Student: The target is a bacterial phosphohistidine phosphatase: MTPMRLYIVRHAKARQDSPTGRDADRPLKDRGHRQAEALGTYFASRTPSPMLVLSSPYLRARETAEHIWSALDLDPQLDDRLSADRHLHDYLDVIADLAGCSCAAIVGHNPLVARLVAVLLEGPTAATPQHETARVVALDLEDPMNPLAAATLAETYRPDA

The starting minibinder, of 63 residues, is: REFTQKEALFLFKLRQILKKRSPDHEEIYRNFLKIAKKLSDEELEELIEEIKEIYKEDFKKLE

In silico complex, binder last:
């Protein structure tokens, strides 16, 4: 048994364009930075707070996570498996690799974060409503290495920025 | 006992290394966690350094 509190975060509000024209380089809007600042305050007030926060390398996720890392005094940690162009099984692989960590967060993208929450709570046939930007879902997992349909919902949060 | 931030990051990387190297990686890792949770801080630090030396090339790839 390797119990873990896992926070699943959709990145904050991003611009529709980027300075390079590449989707991966779309930065946060000003509102997105306000949402991410509120996320930092939220995580700093949790007991337990995350000791690892992993982010997609896509700029909008990384900028969201930067507010969280700063608020928790954590080193940045990127994981390519959380990128927007990956698959559900990549997210599940990251979760399994977190086994042993008692409290962690991941910052990723719709539809993957919404699908992930649905399958952890209800299993592979669950309906999947999409998440708003900066939405947080806190799940309790008894075993991150066998997580499907085994999570308990602990909390949800979304900044009203 | 709970692991520190540094220990948790080590475990996250160790899990990935074991997955590449062993078909029995899940059992090996679960047994390692049981042992690690019972060690003193000094014993765990020494074990972590020994493992980092054994797999130092793998840990470099994950930096």
């Amino acid at each position: 048994m390797t119990p873990m509190r896992l926070y699943i975060v959709r990145h904050a509000k991003a611009r529709q364009d980027s300075p390079t024209g590449r989707d991966a380089d779309r930065p946060l809007k000003d509102r997105g930075h306000r949402q991410a600042e509120a996320l930092g305050t939220y995580f700093a007030s949790r007991t337990p707070s995350p000791m690892l926060v992993l982010s997609s390398p896509y700029l909008r996720a990384r900028e969201t996570a930067e507010h969280i890392w700063s608020a928790l005094d954590l080193d940045p940690q990127l994981d390519d498996r959380l990128s927007a162009d990956r698959h559900l099984h990549d997210y599940l692989d990251v979760i399994a690799d977190l086994a042993g960590c008692s409290c962690a967060a991941i910052v990723g993208h719709n539809p993957l974060v919404a699908r992930l929450v649905a399958v952890l709570l209800e299993g592979p046939t669950a309906a999947t409503p999409q998440h708003e930007t900066a939405r947080v879902v806190a799940l309790d997992l008894e075993d991150p290495m066998n997580p499907l349909a085994a999570a308990t919902l602990a909390e949800t949060y979304r900044p009203d920025a | 006992r709970e692991f520190t931030q540094k220990e948790a990051l080590f475990l996250f990387k160790l899990r990935q290394i074991l997955k590449k190297r062993s078909p029995d990686h899940e059992e090996i890792y679960r047994n390692f966690l049981k042992i690690a949770k019972k060690l003193s801080d000094e014993e765990l630090e020494e074990l972590i350094e020994e493992i980092k030396e054994i797999y130092k090339e793998d840990f470099k790839k994950l930096e």

Where do they meet?

Tutor: The structures and binding effects here are all computed, never measured. The binder's first helix lies across target Met51, Leu52, Leu54 and Leu98, reaching charged Arg81 and Asp97. Its second helix meets target Ala99, Gly100, Asp143 and Met145. Target residues we discuss are Met1, Thr2 and those numbered above 50. Each trial alters the best binder so far, the parent.

Student: How is binding affected by phenylalanine 12 to valine with arginine 15 to glutamate?

Tutor: Very negatively, the prediction says, and no reliable bound structure emerges. In the parent, Phe12 rests against target Leu54, Asp97 and Leu98, and Arg15 against Asp97. Valine probably leaves a hydrophobic gap, while glutamate may repel the aspartate.

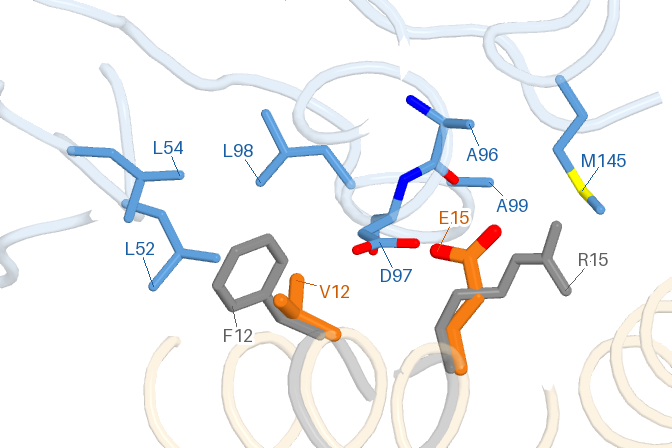
Phenylalanine 12 to valine and arginine 15 to glutamate, overlaid on the parent's pose near Leu54, Asp97 and Leu98, with old side chains gray, new ones orange and target residues blue. The close-ups each come from a single predicted structure, whose polar contacts are dashed; the text goes by what most predictions agree on, which may be fewer bonds.

Student: What's the verdict on alanine 8 to glycine with leucine 9 to valine?

Tutor: Unfavorable: weaker predicted binding. Glycine only grazes target Met51, Leu52 and Cys101, where alanine nestles, and valine keeps Gln77 but loses Leu52. Both also suit helices less well, which may contribute.

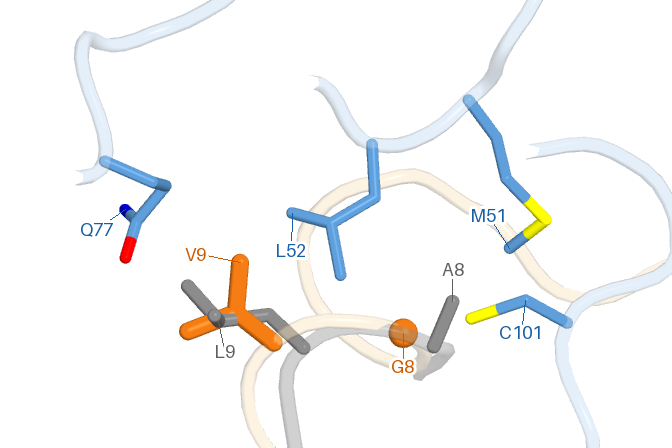
Alanine 8 to glycine and leucine 9 to valine, near Met51, Leu52, Gln77 and Cys101.

Student: Does arginine 15 to alanine with lysine 37 to arginine lose affinity?

Tutor: No, it gains predicted affinity and becomes the parent. Ala15 still touches target Asp97, and Arg37 reaches target Thr2, where lysine has no lasting contact. Binder Phe3 now meets Gly100, Gln16 shifts from Asp97 to Arg81, and Tyr29 moves its hydrogen bond from Ala99's backbone to Asp97's. Less bulk at 15 may let the helix settle, though neither substitution is isolated.

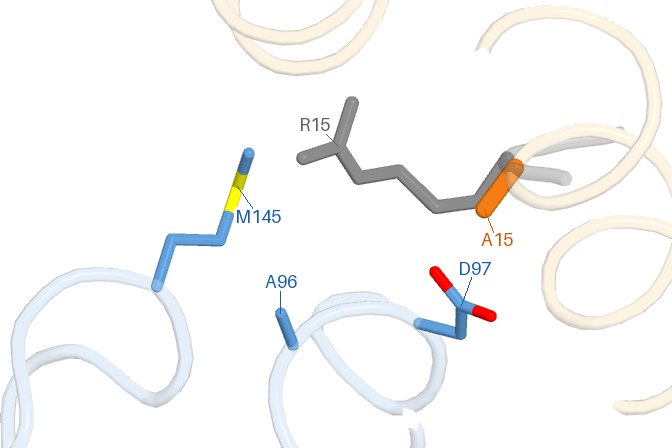
Arginine 15 to alanine, near Ala96, Asp97 and Met145.

Student: Is glutamate 2 to serine with glutamate 26 to aspartate worth it?

Tutor: Not for binding; no change is expected. Serine gives up a marginal contact with target Ser102, and the shorter acid at 26 still reaches Met145.

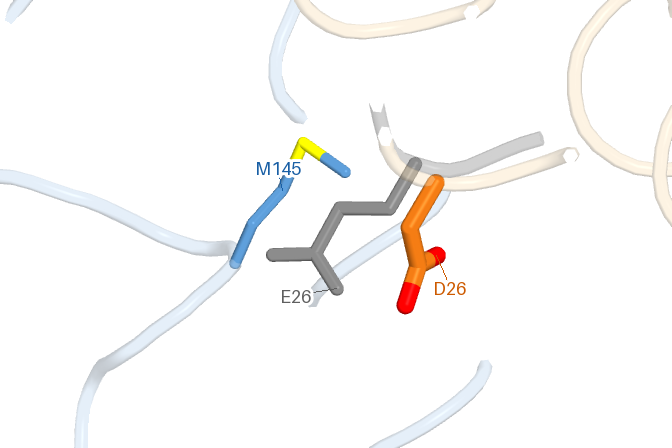
Glutamate 26 to aspartate, beside Met145.

Student: Would glutamine 5 to arginine with leucine 33 to lysine bind any differently?

Tutor: Yes, far more weakly, as modelled. Arg5 keeps target Met51 and Leu74 and adds a hydrogen bond to Leu72's backbone. Lys33 trades leucine's packing against Ala99 and Gly100 for hydrogen bonds to target Thr2 and Ala99's backbone. These may not repay the lost packing and the cost of pulling charges from water.

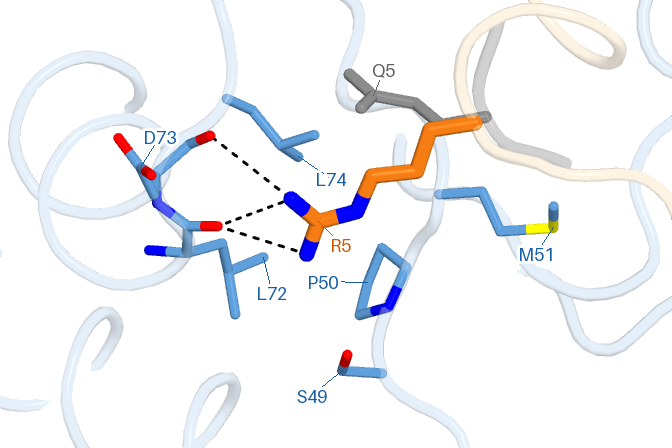
Glutamine 5 to arginine, near Met51, Leu72 and Leu74.

Student: How does binding respond to glutamate 2 to threonine with phenylalanine 3 to asparagine?

Tutor: Negatively, by prediction. Threonine has no stable contact, and asparagine merely brushes the target loop around Gly100, where the ring sits. Glycine leaves backbone exposed, which a flat ring plausibly covers better.

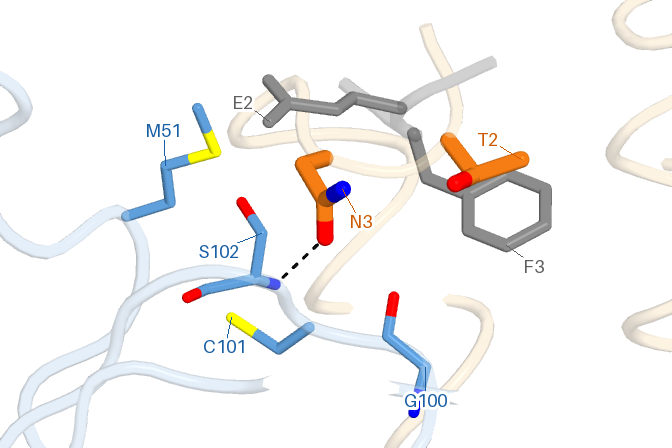
Glutamate 2 to threonine and phenylalanine 3 to asparagine, near Met51, Gly100 and Ser102.

Student: And the verdict on glutamine 5 to lysine with tyrosine 29 to leucine?

Tutor: Indifferent: no real predicted change. Lysine retains target Met51 and Leu74. Leucine keeps Met145 without tyrosine's hydrogen bond to Asp97's backbone, so that bond looks dispensable.

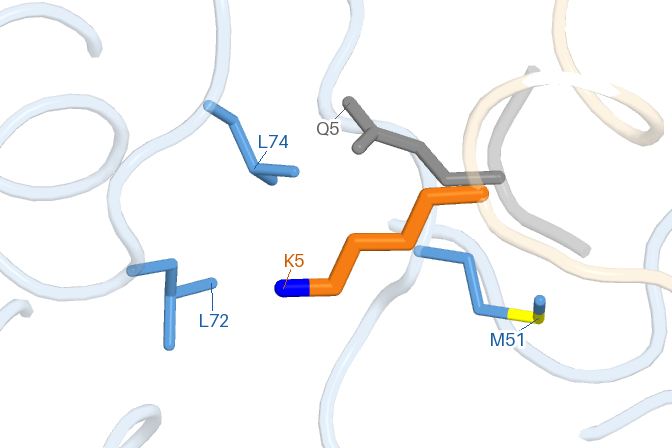
Glutamine 5 to lysine, near Met51 and Leu74.

Student: Does phenylalanine 3 to tyrosine with leucine 9 to methionine cost affinity?

Tutor: Yes, predicted affinity is lost. Methionine preserves the contacts with target Leu52 and Gln77, but tyrosine hardly reaches Gly100, and binder Ala8 loses Cys101. The added hydroxyl may unseat the ring.

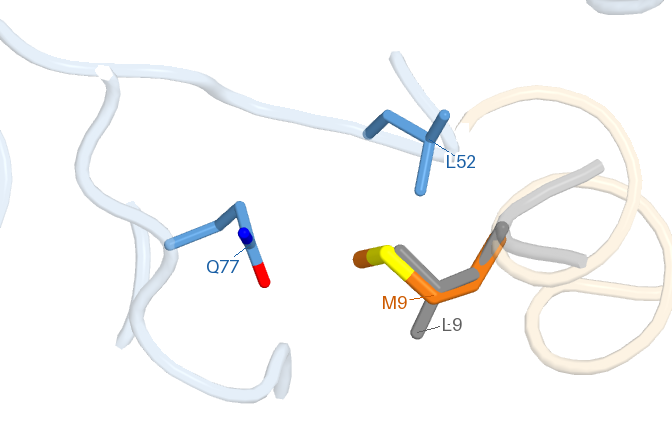
Leucine 9 to methionine, beside Leu52 and Gln77.

Student: What about alanine 8 to asparagine with glutamate 26 to valine? Worth it?

Tutor: Probably not; binding is predicted to fall. Val26 still meets target Met145, while Asn8 keeps Leu52 and Cys101 but loses Met51. A larger, polar group may fit that greasy niche poorly.

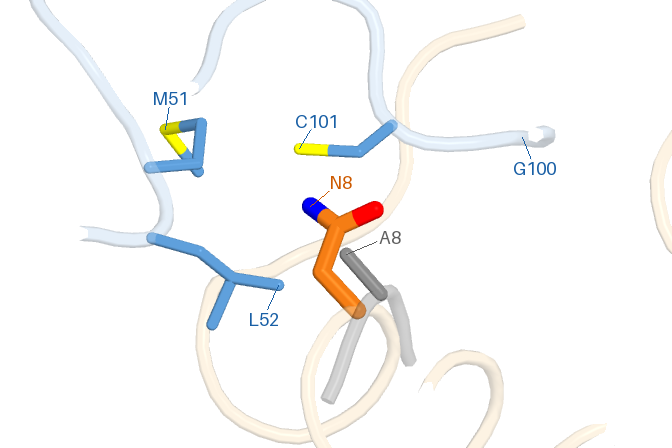
Alanine 8 to asparagine, among Met51, Leu52 and Cys101.

Student: Would glutamate 2 to leucine with arginine 37 to serine differ from the parent?

Tutor: No, essentially not in predicted binding. Leucine only skims the target, and serine loses arginine's contact with target Thr2. That hints that Ala15 matters more than Arg37 in their joint gain.

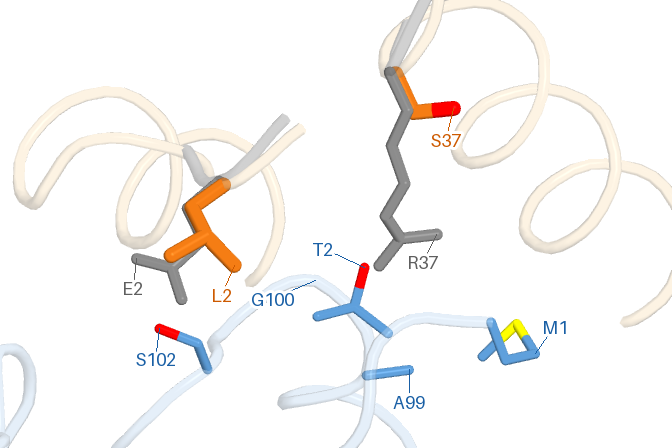
Glutamate 2 to leucine and arginine 37 to serine, near target Met1, Thr2 and Ser102.

Student: How is binding affected by glutamate 2 to glutamine with glutamine 16 to methionine?

Tutor: Negatively, in the model. Position 2 still grazes target Ser102 and position 16 still lies against Arg81, so the contacts don't explain it.

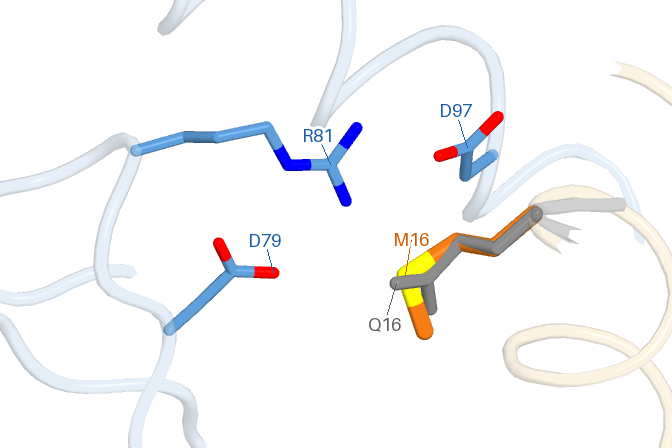
Glutamine 16 to methionine, near Asp79, Arg81 and Asp97.

Student: What's the verdict on alanine 8 to methionine with glutamine 16 to leucine?

Tutor: Very unfavorable: much weaker predicted binding. Met8 loses target Leu52, perhaps being too large for the niche. Leu16 scarcely reaches Arg81 or Asp97, giving up glutamine's packing on the arginine.

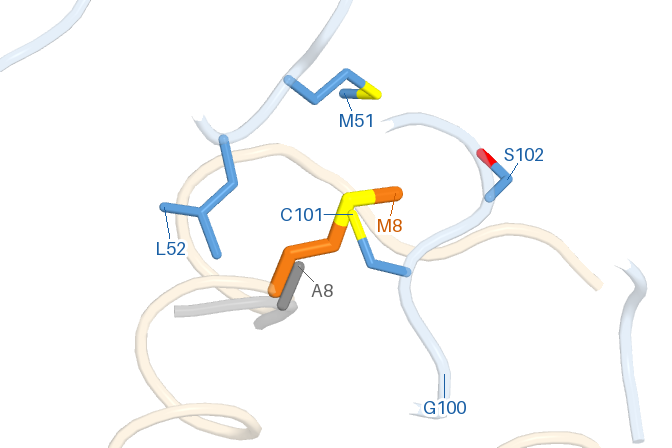
Alanine 8 to methionine, near Met51, Leu52 and Cys101.

Student: Does glutamate 2 to glutamine with glutamine 16 to leucine lose affinity?

Tutor: Yes, a large loss is predicted. Gln2 rests on target Ser102, but Leu16 again makes only glancing contact. This differs from the earlier Met16 variant only at 16, so leucine fares worse than methionine there. These charged surroundings probably prefer a flexible, neutral, polar side chain.

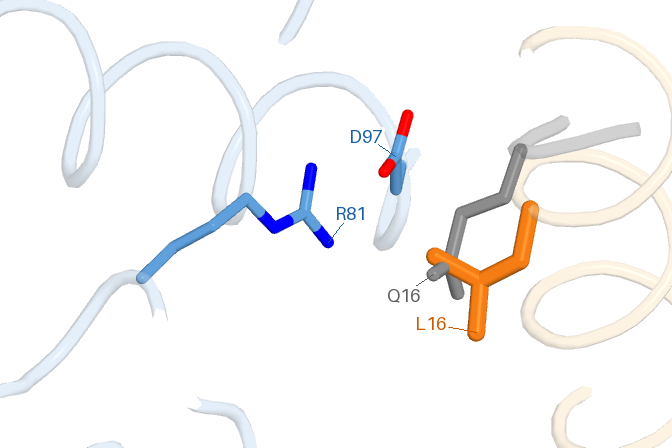
Glutamine 16 to leucine, beside Arg81 and Asp97.

Student: Is phenylalanine 3 to leucine with glutamine 5 to phenylalanine worthwhile?

Tutor: Probably not; predicted binding falls sharply, with no dependable pose to inspect. Removing the ring from target Gly100 could hurt, as could forcing one against Met51 and Leu74.

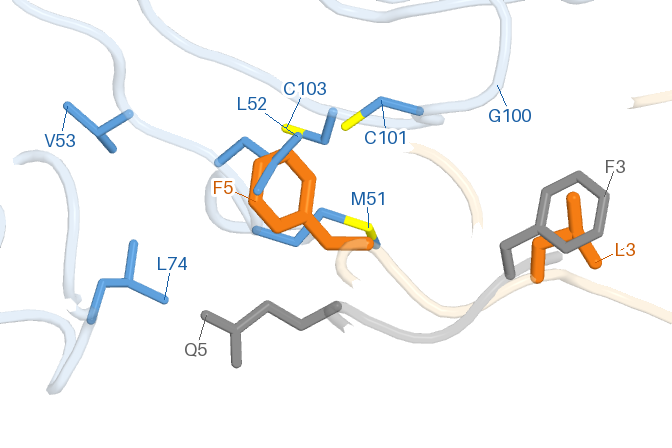
Phenylalanine 3 to leucine and glutamine 5 to phenylalanine, overlaid on the parent's pose near Met51, Leu74 and Gly100.

Student: Would phenylalanine 3 to threonine with leucine 33 to tyrosine bind differently?

Tutor: Yes, much more weakly, by prediction. Thr3 leaves target Gly100 for Met51. Tyr33 keeps Gly100 and loses Ala99, reaching target Met1 and hydrogen bonding to Thr2. As with lysine here, new polar contacts apparently fail to compensate.

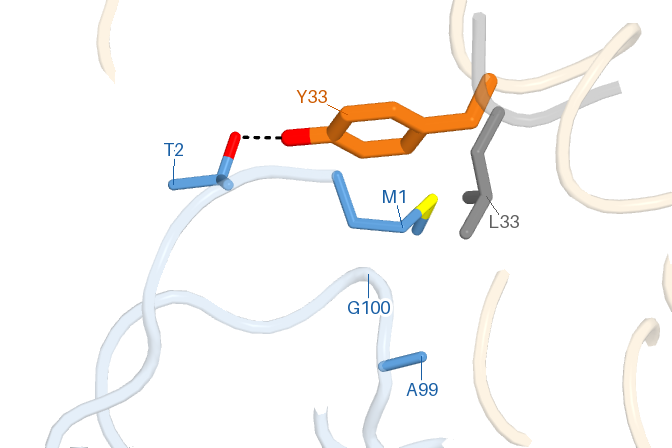
Leucine 33 to tyrosine, near target Met1, Thr2, Ala99 and Gly100.

Student: What happens to binding with phenylalanine 3 to leucine and glutamate 26 to proline?

Tutor: It is predicted to weaken. Leucine also swaps target Gly100 for Met51, so hydrophobicity alone may not replace the ring. Proline nearly loses Met145 and may disturb the second helix.

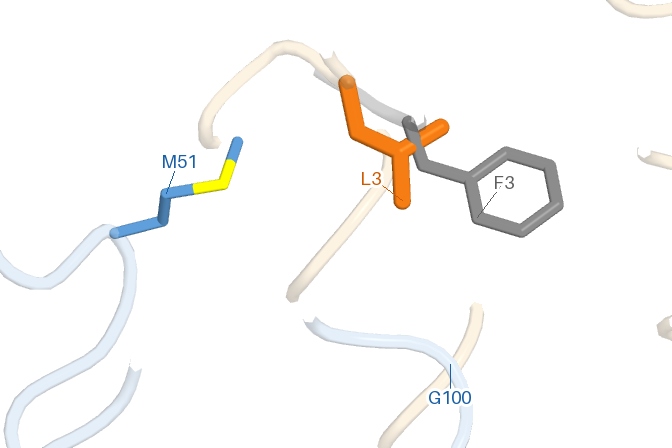
Phenylalanine 3 to leucine, near Met51 and Gly100.

Student: The verdict on glutamine 16 to arginine with arginine 37 to lysine?

Tutor: Unfavorable: weaker computed binding. Arg16 forms a salt bridge with target Asp79 but brings positive charge close to Arg81, which may outweigh it. Lys37 only grazes target Met1 and Thr2.

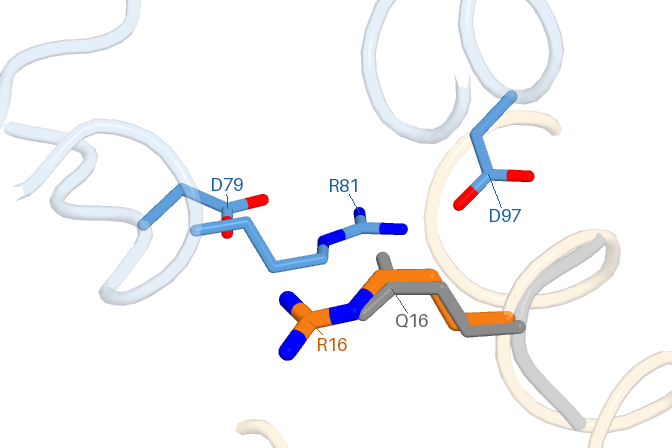
Glutamine 16 to arginine, among Asp79, Arg81 and Asp97.

Student: Does lysine 19 to arginine with tyrosine 29 to leucine lose affinity?

Tutor: No, predicted affinity rises, and this becomes the parent. Arg19 keeps lysine's salt bridge with target Asp97 and hydrogen bond to Asp93's backbone, and adds packing and a salt bridge with Asp93, despite Arg81 remaining close. Leu29 keeps Met145. Since Leu29 appears in an earlier neutral pair, arginine's broad charged group, spanning both acids, is the likelier cause.

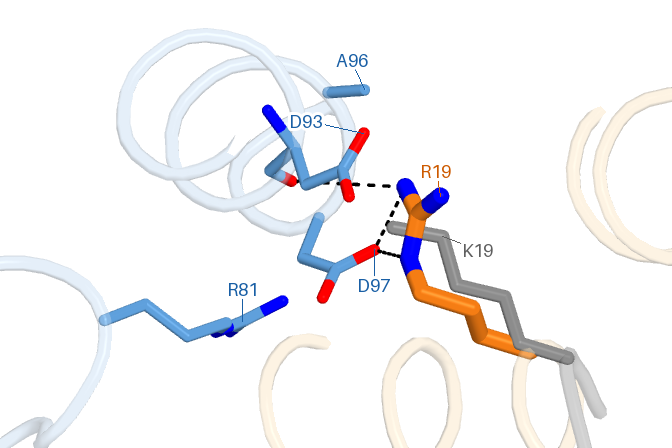
Lysine 19 to arginine, near Arg81, Asp93 and Asp97.

Student: Is phenylalanine 3 to asparagine with leucine 11 to arginine worth it?

Tutor: Probably not; a drop in binding is expected. Asn3 moves from target Gly100 to Met51, and Arg11 replaces leucine's packing on Gly100 with a hydrogen bond to its backbone. That glycine loses two nonpolar partners, a plausible cause.

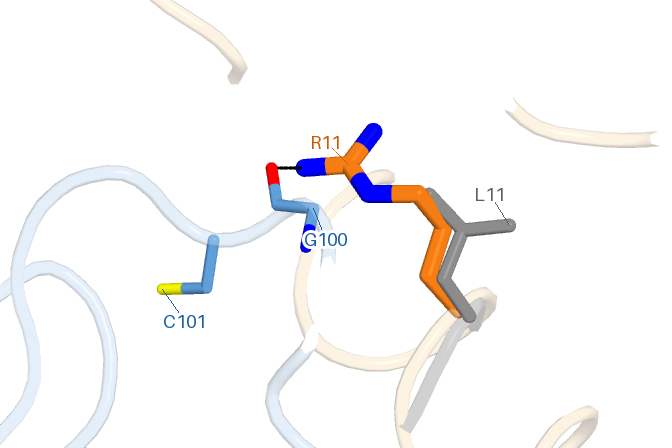
Leucine 11 to arginine, beside Gly100 and Cys101.

Student: Which design is best overall?

Tutor: The one carrying arginine 15 to alanine, lysine 19 to arginine, tyrosine 29 to leucine and lysine 37 to arginine. It has a confident modelled interface and is predicted to bind far better than the start: REFTQKEALFLFKLAQILRKRSPDHEEILRNFLKIARKLSDEELEELIEEIKEIYKEDFKKLE

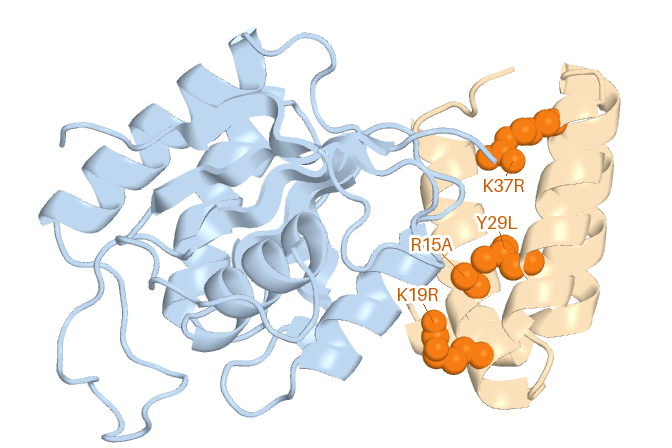
The final complex, target pale blue and binder pale orange, with side chains changed from the start as orange spheres.

Student: So what does this target want from a binder?

Tutor: Paired substitutions blur the credit, but the predictions favor a close hydrophobic fit: Phe12 against target Leu54, Val94 and Leu98, small Ala8 by Met51 and Cys101, Leu9 on Leu52, and Phe3, Leu11 and Leu33 covering Gly100. Around the charged patch, they favor small Ala15, neutral Gln16, and Arg19 bridging Asp93 and Asp97. Binder Arg30 pairs with Asp143, though no trial tests it. Positions 2, 29 and 37 look more forgiving.

They disfavor shrinking Phe12, replacing Phe3 or Ala8, putting hydrophobic or positive side chains at 16, and trading nonpolar packing around Gly100 for hydrogen bonds.